# Fitting a nanobody to a Helicobacter CZB domain

The starting design is a nanobody, a single antibody domain with three binding loops called CDR1, CDR2 and CDR3. It has no reliably predicted resting place on its target, a CZB domain-containing protein from Helicobacter. Nothing here has been tested in an assay, and every structure and every effect on binding is a model's prediction.

The target sequence: MGLVKLDHLLFKTNGYRAIFNEDLEAKFVGHHDCRLGKWYDSGNGKQFFSMLPSYAKLEPFHKEVHDNIVAAHEILKQHGNTRDCLDQIYDYFKKAEEASDGVVLCLDNLVQEKLSSLS

The starting nanobody: QLQLQESGPGLVKPSETLSLTCTVSGGSISGRYSFNSWIRQPPGKGLEWIGHIFNGRTTHYNPSLENRVTISVDTSKNQFSLKLSSVTAADTAVYYCAREDYYSGDPAPKQYRGQGTLVTVSS

Structure prediction before any mutation:
Amino acid sequence: MGLVKLDHLLFKTNGYRAIFNEDLEAKFVGHHDCRLGKWYDSGNGKQFFSMLPSYAKLEPFHKEVHDNIVAAHEILKQHGNTRDCLDQIYDYFKKAEEASDGVVLCLDNLVQEKLSSLS
Amino acid sequence: QLQLQESGPGLVKPSETLSLTCTVSGGSISGRYSFNSWIRQPPGKGLEWIGHIFNGRTTHYNPSLENRVTISVDTSKNQFSLKLSSVTAADTAVYYCAREDYYSGDPAPKQYRGQGTLVTVSS
Repeated sequence: MGLVKLDHLLFKTNGYRAIFNEDLEAKFVGHHDCRLGKWYDSGNGKQFFSMLPSYAKLEPFHKEVHDNIVAAHEILKQHGNTRDCLDQIYDYFKKAEEASDGVVLCLDNLVQEKLSSLS
Repeated sequence: QLQLQESGPGLVKPSETLSLTCTVSGGSISGRYSFNSWIRQPPGKGLEWIGHIFNGRTTHYNPSLENRVTISVDTSKNQFSLKLSSVTAADTAVYYCAREDYYSGDPAPKQYRGQGTLVTVSS
């Protein structure tokens, strides 16, 4: 569980860093293709947690993180620099942070829900 | 204040489709990080999550039920619904609709649940 949470946070912070560095050529994988997404779709996540409600809630939060980072990057690409679109980028980053809180909460809750289901 | 109320038939024959509606009042059926869910409690057993619809669009279902379950929304009536097909006596339970709203910075979502409605599957 900790490695999956770390992988998620690294994706998010690397996205922020690329956008603030004005890396117009940066590429972002979709939420199914990052390490958390692979864990979710076909890995140990699906095998051991797919019956639990926090597993089902994880997917939309995770998708929102990726979508908002991609949207911020698209706005950067349209303007060629952060200065001319800073407010829009910050709005997307705010949404990505809100969704990321949901990802972390769902991952933390999965452990507790699994323990309750075994008792 | 947001309130939920289940409605639908209390008796369903085996092999038929169980159909329930949850009416949401005091707030909107959809929100940015809102989950509208169905849960049930068979007699003498714990709660079982059936599924949810996220933000009025994206559904997820308990894998044990997913072949028989549909959850849908009617925004014009501020309602969401459950259909469970091909019911048997094992589907007899108290059915609850539920709502969870997630807010950034809060340690837990705001949670709302209806009073529950007993559905009996019997010939």

Residues are numbered sequentially along each chain, not by an antibody scheme. Every edit is made in the binder, and each variant is built from and compared with the current lead, the best design up to that point.

## Across the binding loops

What do His60 to Leu in CDR2, with Tyr102 to Ala and Pro109 to Ser in CDR3, do to the strength of the complex? They are predicted to weaken it. Neither design has a dependable pose, so contacts cannot say why. The variant gives up a polar ring, a broad aromatic surface and a backbone restraint at once, and no single edit can be blamed.

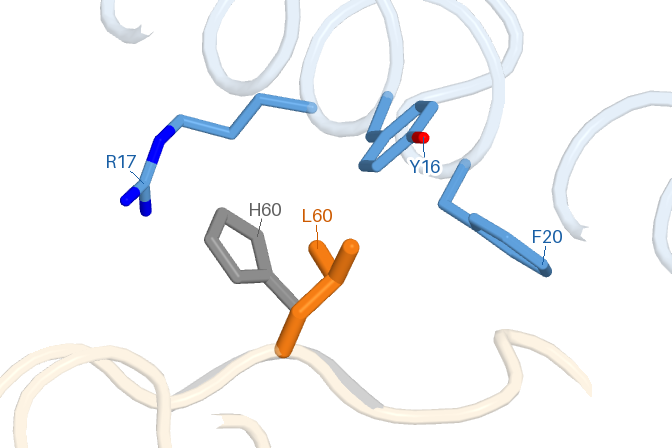
His60 to Leu near target Tyr16, Arg17 and Phe20, with the old binder laid onto the new pose, the old side chain in gray, the new one in orange and target residues in blue. Here and below, any dashes link polar atoms that lie close in one sampled model; the text follows the consensus of the predictions, so the two can differ.

Does Phe35 to Tyr, in CDR1, leave the binder's affinity intact? No, predicted affinity drops. Tyrosine adds only a hydroxyl, which can be costly to bury without a hydrogen-bond partner, but the placement is too uncertain to show whether that happens here.

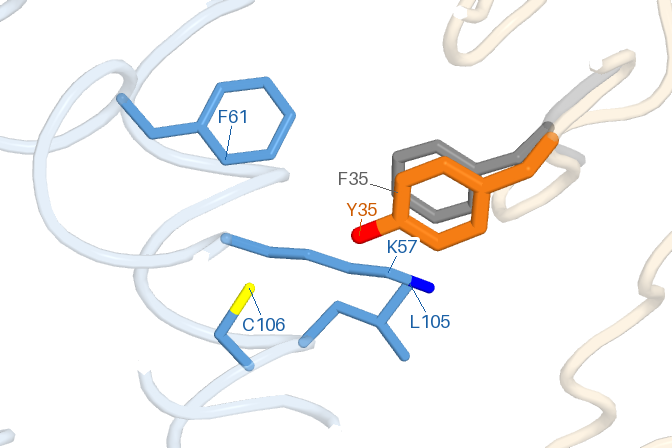
Phe35 to Tyr near target Lys57, Phe61, Leu105 and Cys106, with the old binder laid onto the new pose.

Would a variant with Tyr33 to Pro, also in CDR1, outcompete the current lead for the target? No, it is expected to lose. Proline removes the aromatic ring and restricts the backbone. Either could matter, and there are no trustworthy contacts to decide between them.

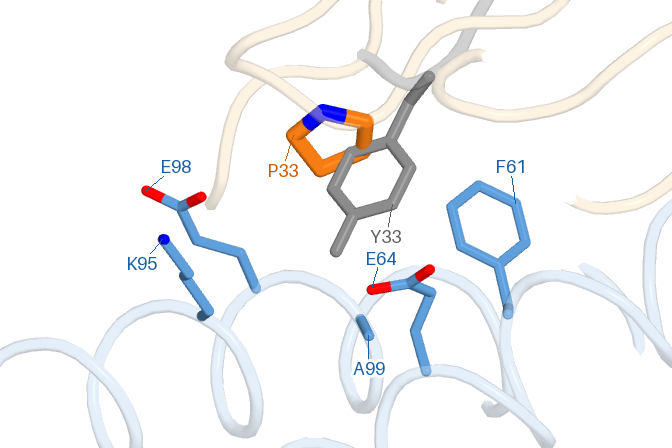
Tyr33 to Pro, with target Phe61, Glu64, Lys95, Glu98 and Ala99.

## The CDR2 and CDR1 surface

Does His60 to Trp help, hurt or make no difference? It hurts predicted binding. The nanobody still has no clear position, so the cause is unknown, though the result suggests that a bigger ring is not what this site needs.

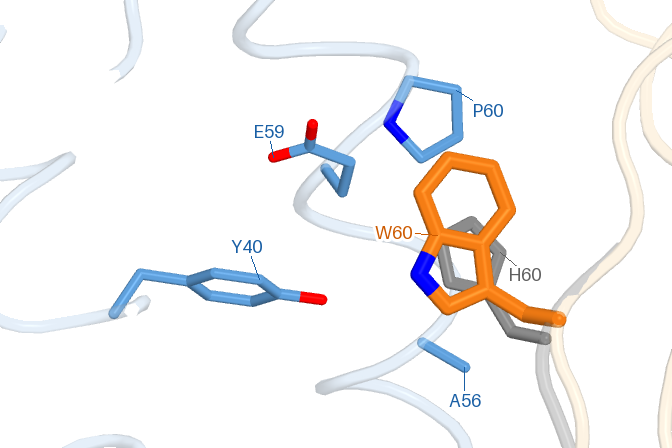
His60 to Trp, with target Tyr40, Ala56, Glu59 and Pro60.

What does Arg32 to Asp, in CDR1, do to the strength of the complex? It weakens the modelled complex. A long, positive side chain becomes a short, negative one, which might suit an acidic patch of the target poorly. Without a settled pose, that remains a guess.

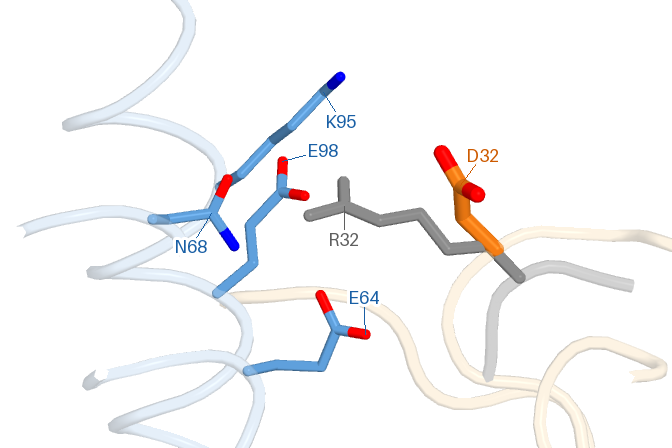
Arg32 to Asp, with target Glu64, Asn68, Lys95 and Glu98.

Does affinity survive His52 to Glu, in CDR2, undiminished? No, computed affinity falls. A mostly neutral ring gives way to a negative charge that needs water or a polar partner, but the docking is again too doubtful to explain the loss. The starting design remains the current lead.

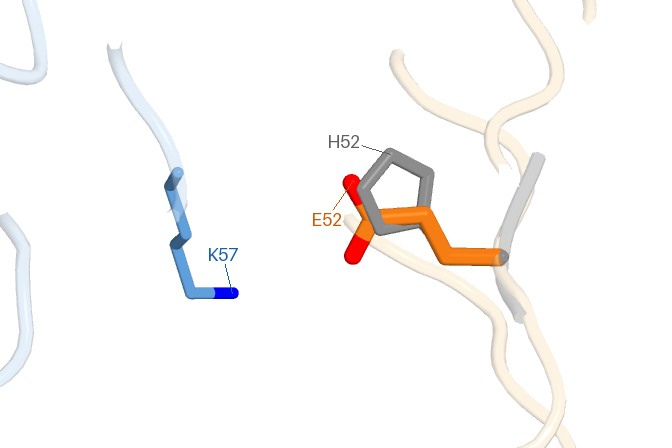
His52 to Glu beside target Lys57, with the old binder laid onto the new pose.

Would the His60 to Lys variant beat the current lead to the target? Yes, the prediction is that it would, and it becomes the current lead. The nanobody now takes up a credible pose, in which its Lys60 rests against target Ala56 and forms a salt bridge, a pairing of opposite charges, with target Glu59.

Lysine has a flexible hydrocarbon stem and a positive tip, which suits a small nonpolar residue lying beside an acid. Histidine is shorter and usually uncharged, and neither leucine nor tryptophan can supply the charge, which probably accounts for the difference.

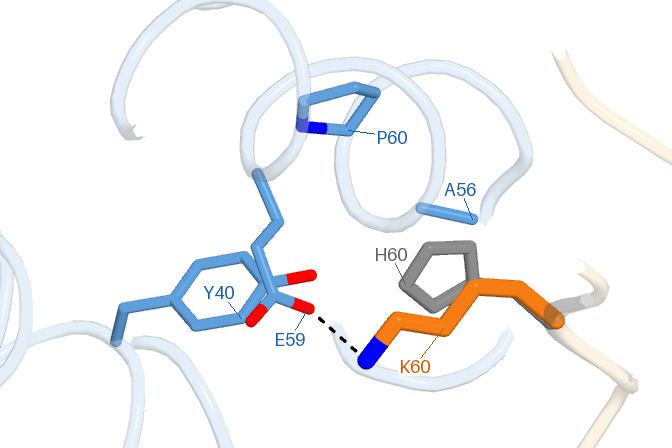
His60 to Lys, with target Tyr40, Ala56, Glu59 and Pro60.

## Along CDR3

Is Asp106 to Gly helpful, harmful or neutral? It helps predicted binding, and Gly106 joins Lys60 in the current lead. Neither the aspartate nor the glycine keeps up contact with the target, and the changes appear elsewhere. Binder Lys60 gains a hydrogen bond to target Tyr40, and binder Tyr103 settles against target Phe61 and Glu98. Meanwhile, binder Tyr33 loses its packing against target Ala99, as does binder Tyr102 against target Lys57 and Leu105.

Glycine may let the loop bend into a better fit, or removing a negative charge may ease the approach to an acidic stretch of the target. Either way, a residue can matter without touching.

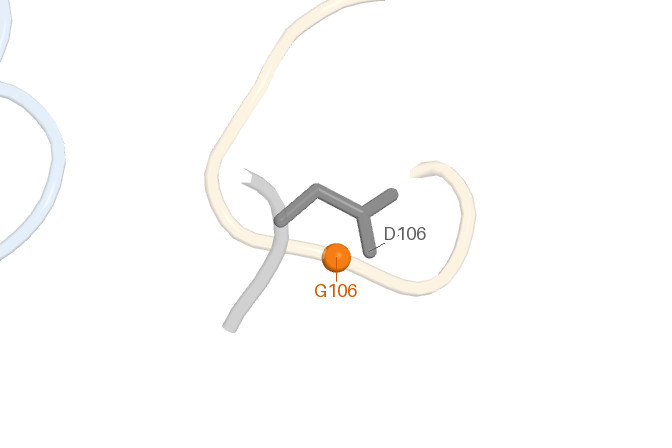
Asp106 to Gly, with no target residue close enough to be drawn.

What does Glu100 to Asp do to the strength of the complex? Nothing notable in the prediction, so the current lead keeps Glu100. Both acids form a salt bridge with target Lys57, and the shorter aspartate also lies against that residue. Binder Tyr102 regains its packing with target Lys57 and Leu105, and binder Pro109 meets the same leucine. However, binder Lys60 loses its hydrogen bond to target Tyr40, and binder Tyr103 leaves target Phe61. With the charge pair preserved, these trades seem to cancel.

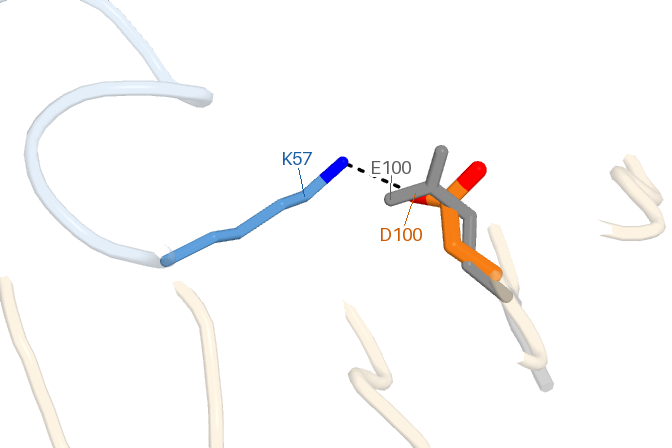
Glu100 to Asp beside target Lys57.

Does Gly31 to Arg in CDR1, combined with Glu100 to Asp and Ala108 to Val, leave affinity unchanged? No, predicted affinity actually increases, and all three edits pass into the current lead. The edited sites explain little. Binder position 31 has no lasting target contact before or after, position 100 keeps its salt bridge with target Lys57, and position 108 only grazes target Leu105 as either residue.

Elsewhere, binder Tyr33 comes to lie against target Pro60 and hydrogen-bonds to its backbone, while binder Tyr102 exchanges a hydrogen bond to target Lys57 for packing against it. The benefit may come from this reseating of the loops. Since Asp100 alone is neutral, the other edits or the combination are the likely source, but their shares cannot be separated.

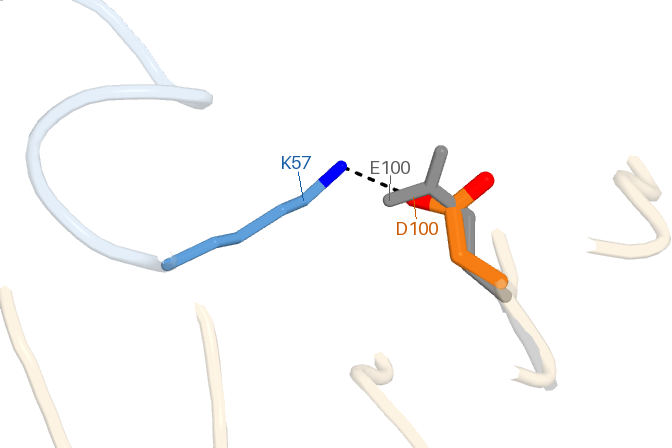
Glu100 to Asp, one of this variant's edits, beside target Lys57.

Would the Tyr102 to Leu variant outcompete the current lead? No, it is predicted to lose by a wide margin. Binder Tyr102 lies against target Lys57 and Phe61, and with leucine the nanobody can no longer be placed with confidence. A flat aromatic ring can cover both a lysine stem and another ring. Leucine is nonpolar but smaller and branched, so greasiness alone appears insufficient here.

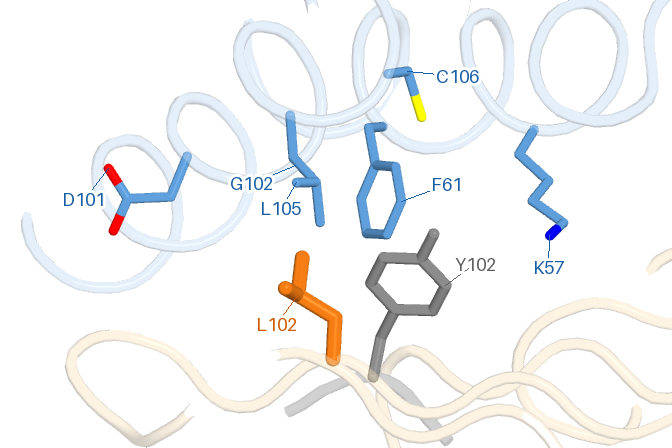
Binder Tyr102 to Leu, with target residues including Lys57, Phe61, Asp101 and Leu105.

How do Asp100 to Glu, Tyr103 to Asp and Ser104 to Pro rate together: helpful, harmful or neutral? They hurt predicted binding badly, and the pose becomes uncertain. In the current lead, binder Asp100 pairs with target Lys57, and binder Ser104 makes no persistent contact. Binder Tyr103 nestles among target Phe61, Glu64, Glu98 and Ala99, with a hydrogen bond to Glu64.

Aspartate at 103 would remove that ring and put a negative charge among glutamates, making it a natural suspect. Yet proline could also distort the loop, and this variant does not separate the effects.

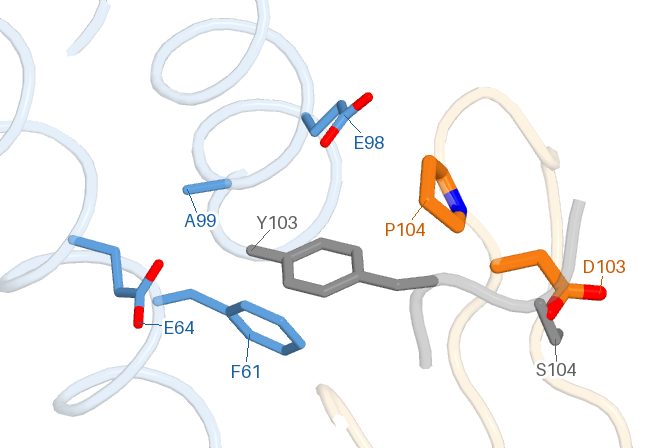
Tyr103 to Asp and Ser104 to Pro, with target Phe61, Glu64, Glu98 and Ala99.

## Binder position 60 and the aromatic side chains

What do Lys60 to His, Asp100 to Glu and Tyr103 to Ile do to the strength of the complex? They are computed to weaken it greatly, leaving no dependable pose. In the current lead, binder Lys60 pairs with target Glu59, rests on target Ala56, and hydrogen-bonds to target Tyr40 and the Ala56 backbone. Histidine is unlikely to reproduce that network, and isoleucine lacks the ring and hydroxyl that binder Tyr103 uses. Glu100 reaches target Lys57 in earlier designs, so it seems the mildest edit, although none is isolated here.

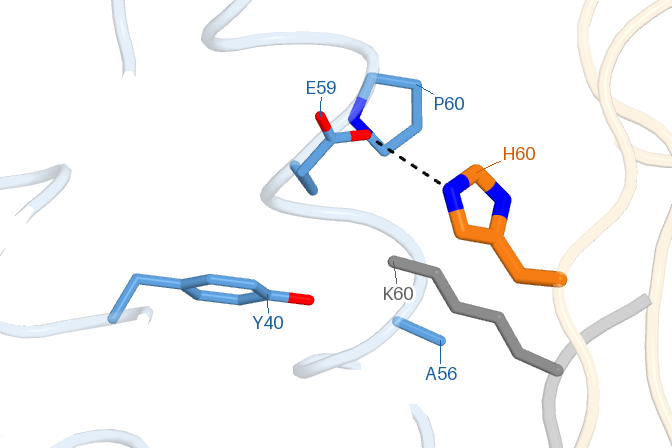
Lys60 to His, with target Tyr40, Ala56, Glu59 and Pro60.

Do Phe35 to Tyr, Phe54 to Trp and Lys60 to Ser leave affinity intact? No, predicted affinity drops steeply, and the placement is no longer reliable. In the current lead, binder Phe35 sits against target Lys57, Pro60 and Phe61, and binder Phe54, in CDR2, touches the same proline. Larger side chains may crowd this patch, while serine is uncharged and probably too short to reach the partners of binder Lys60. Any of these could contribute.

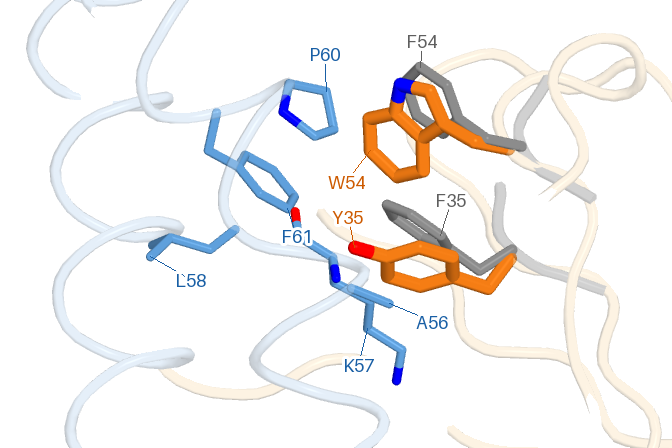
Phe35 to Tyr and Phe54 to Trp near target Ala56, Lys57, Pro60 and Phe61, with the variant laid onto the earlier design's pose.

Would a variant carrying only Lys60 to Asn outcompete the current lead? No, it is expected to fall far behind, and its position on the target becomes unclear. Asparagine can form hydrogen bonds, but it is shorter than lysine and cannot make the salt bridge with target Glu59. This single edit supports the inference that the site needs reach and positive charge as well as polarity.

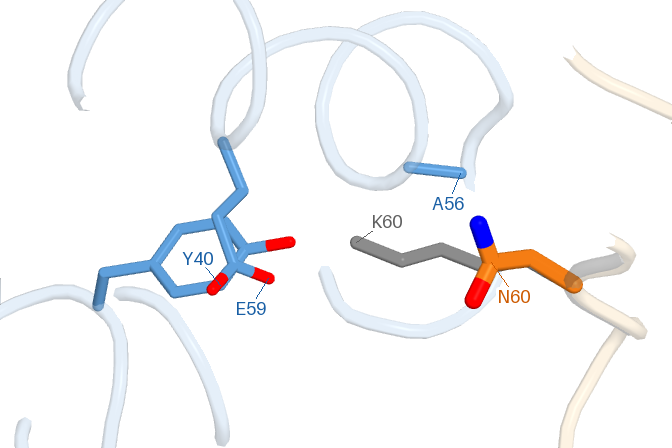
Lys60 to Asn near target Tyr40, Ala56 and Glu59, with the variant laid onto the earlier design's pose.

## The whole interface

The best design overall carries Gly31 to Arg, His60 to Lys, Glu100 to Asp, Asp106 to Gly and Ala108 to Val. It is predicted to bind far better than the start, and its interface, on a mostly helical face of the target, is modelled with moderate confidence.

Its sequence: QLQLQESGPGLVKPSETLSLTCTVSGGSISRRYSFNSWIRQPPGKGLEWIGHIFNGRTTKYNPSLENRVTISVDTSKNQFSLKLSSVTAADTAVYYCARDDYYSGGPVPKQYRGQGTLVTVSS

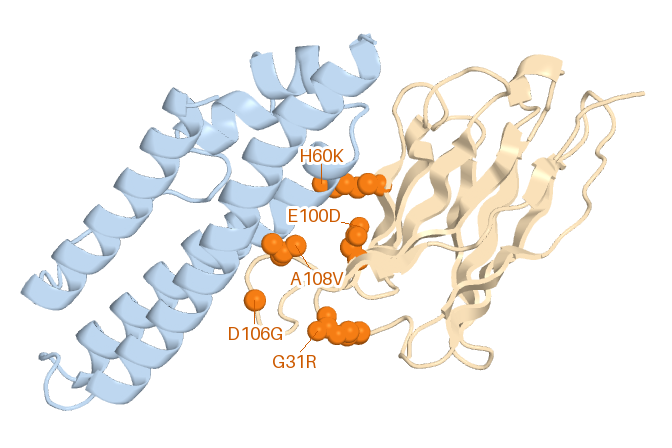
The final complex, with the target in pale blue, the binder in pale orange and the side chains that differ from the start as orange spheres.

The predictions favor a binder that combines well-placed charges with aromatic packing. The clearest preference is for a long, positive side chain at binder position 60, where lysine meets target Glu59, Tyr40 and Ala56. An acid at binder position 100 pairs with target Lys57, with little to choose between aspartate and glutamate, and binder Arg32 pairs with target Glu64.

Among these charges, binder Tyr33, Phe35, Phe54, Tyr102 and Tyr103 cover the patch around target Pro60 and Phe61. Single edits support keeping Tyr33, Phe35 and especially Tyr102, along with binder His52, which lies against target Ala56 and Lys57. The case for Phe54 and Tyr103 rests on contacts and combined edits. In CDR3, glycine is favored over aspartate at 106, while binder Pro107 and Pro109 touch target Asp101 and Leu105 respectively. The binder's framework residues Trp49, Asn62 and Pro63 gather around target Met51, though no variant tests them.

The predictions argue against a neutral side chain at binder position 60, an acid at 32, 52 or probably 103, a hydroxyl added at 35, and replacing the interface tyrosines with nonaromatic residues. They favor keeping the rings against the target's helical face and meeting its charges with opposite ones.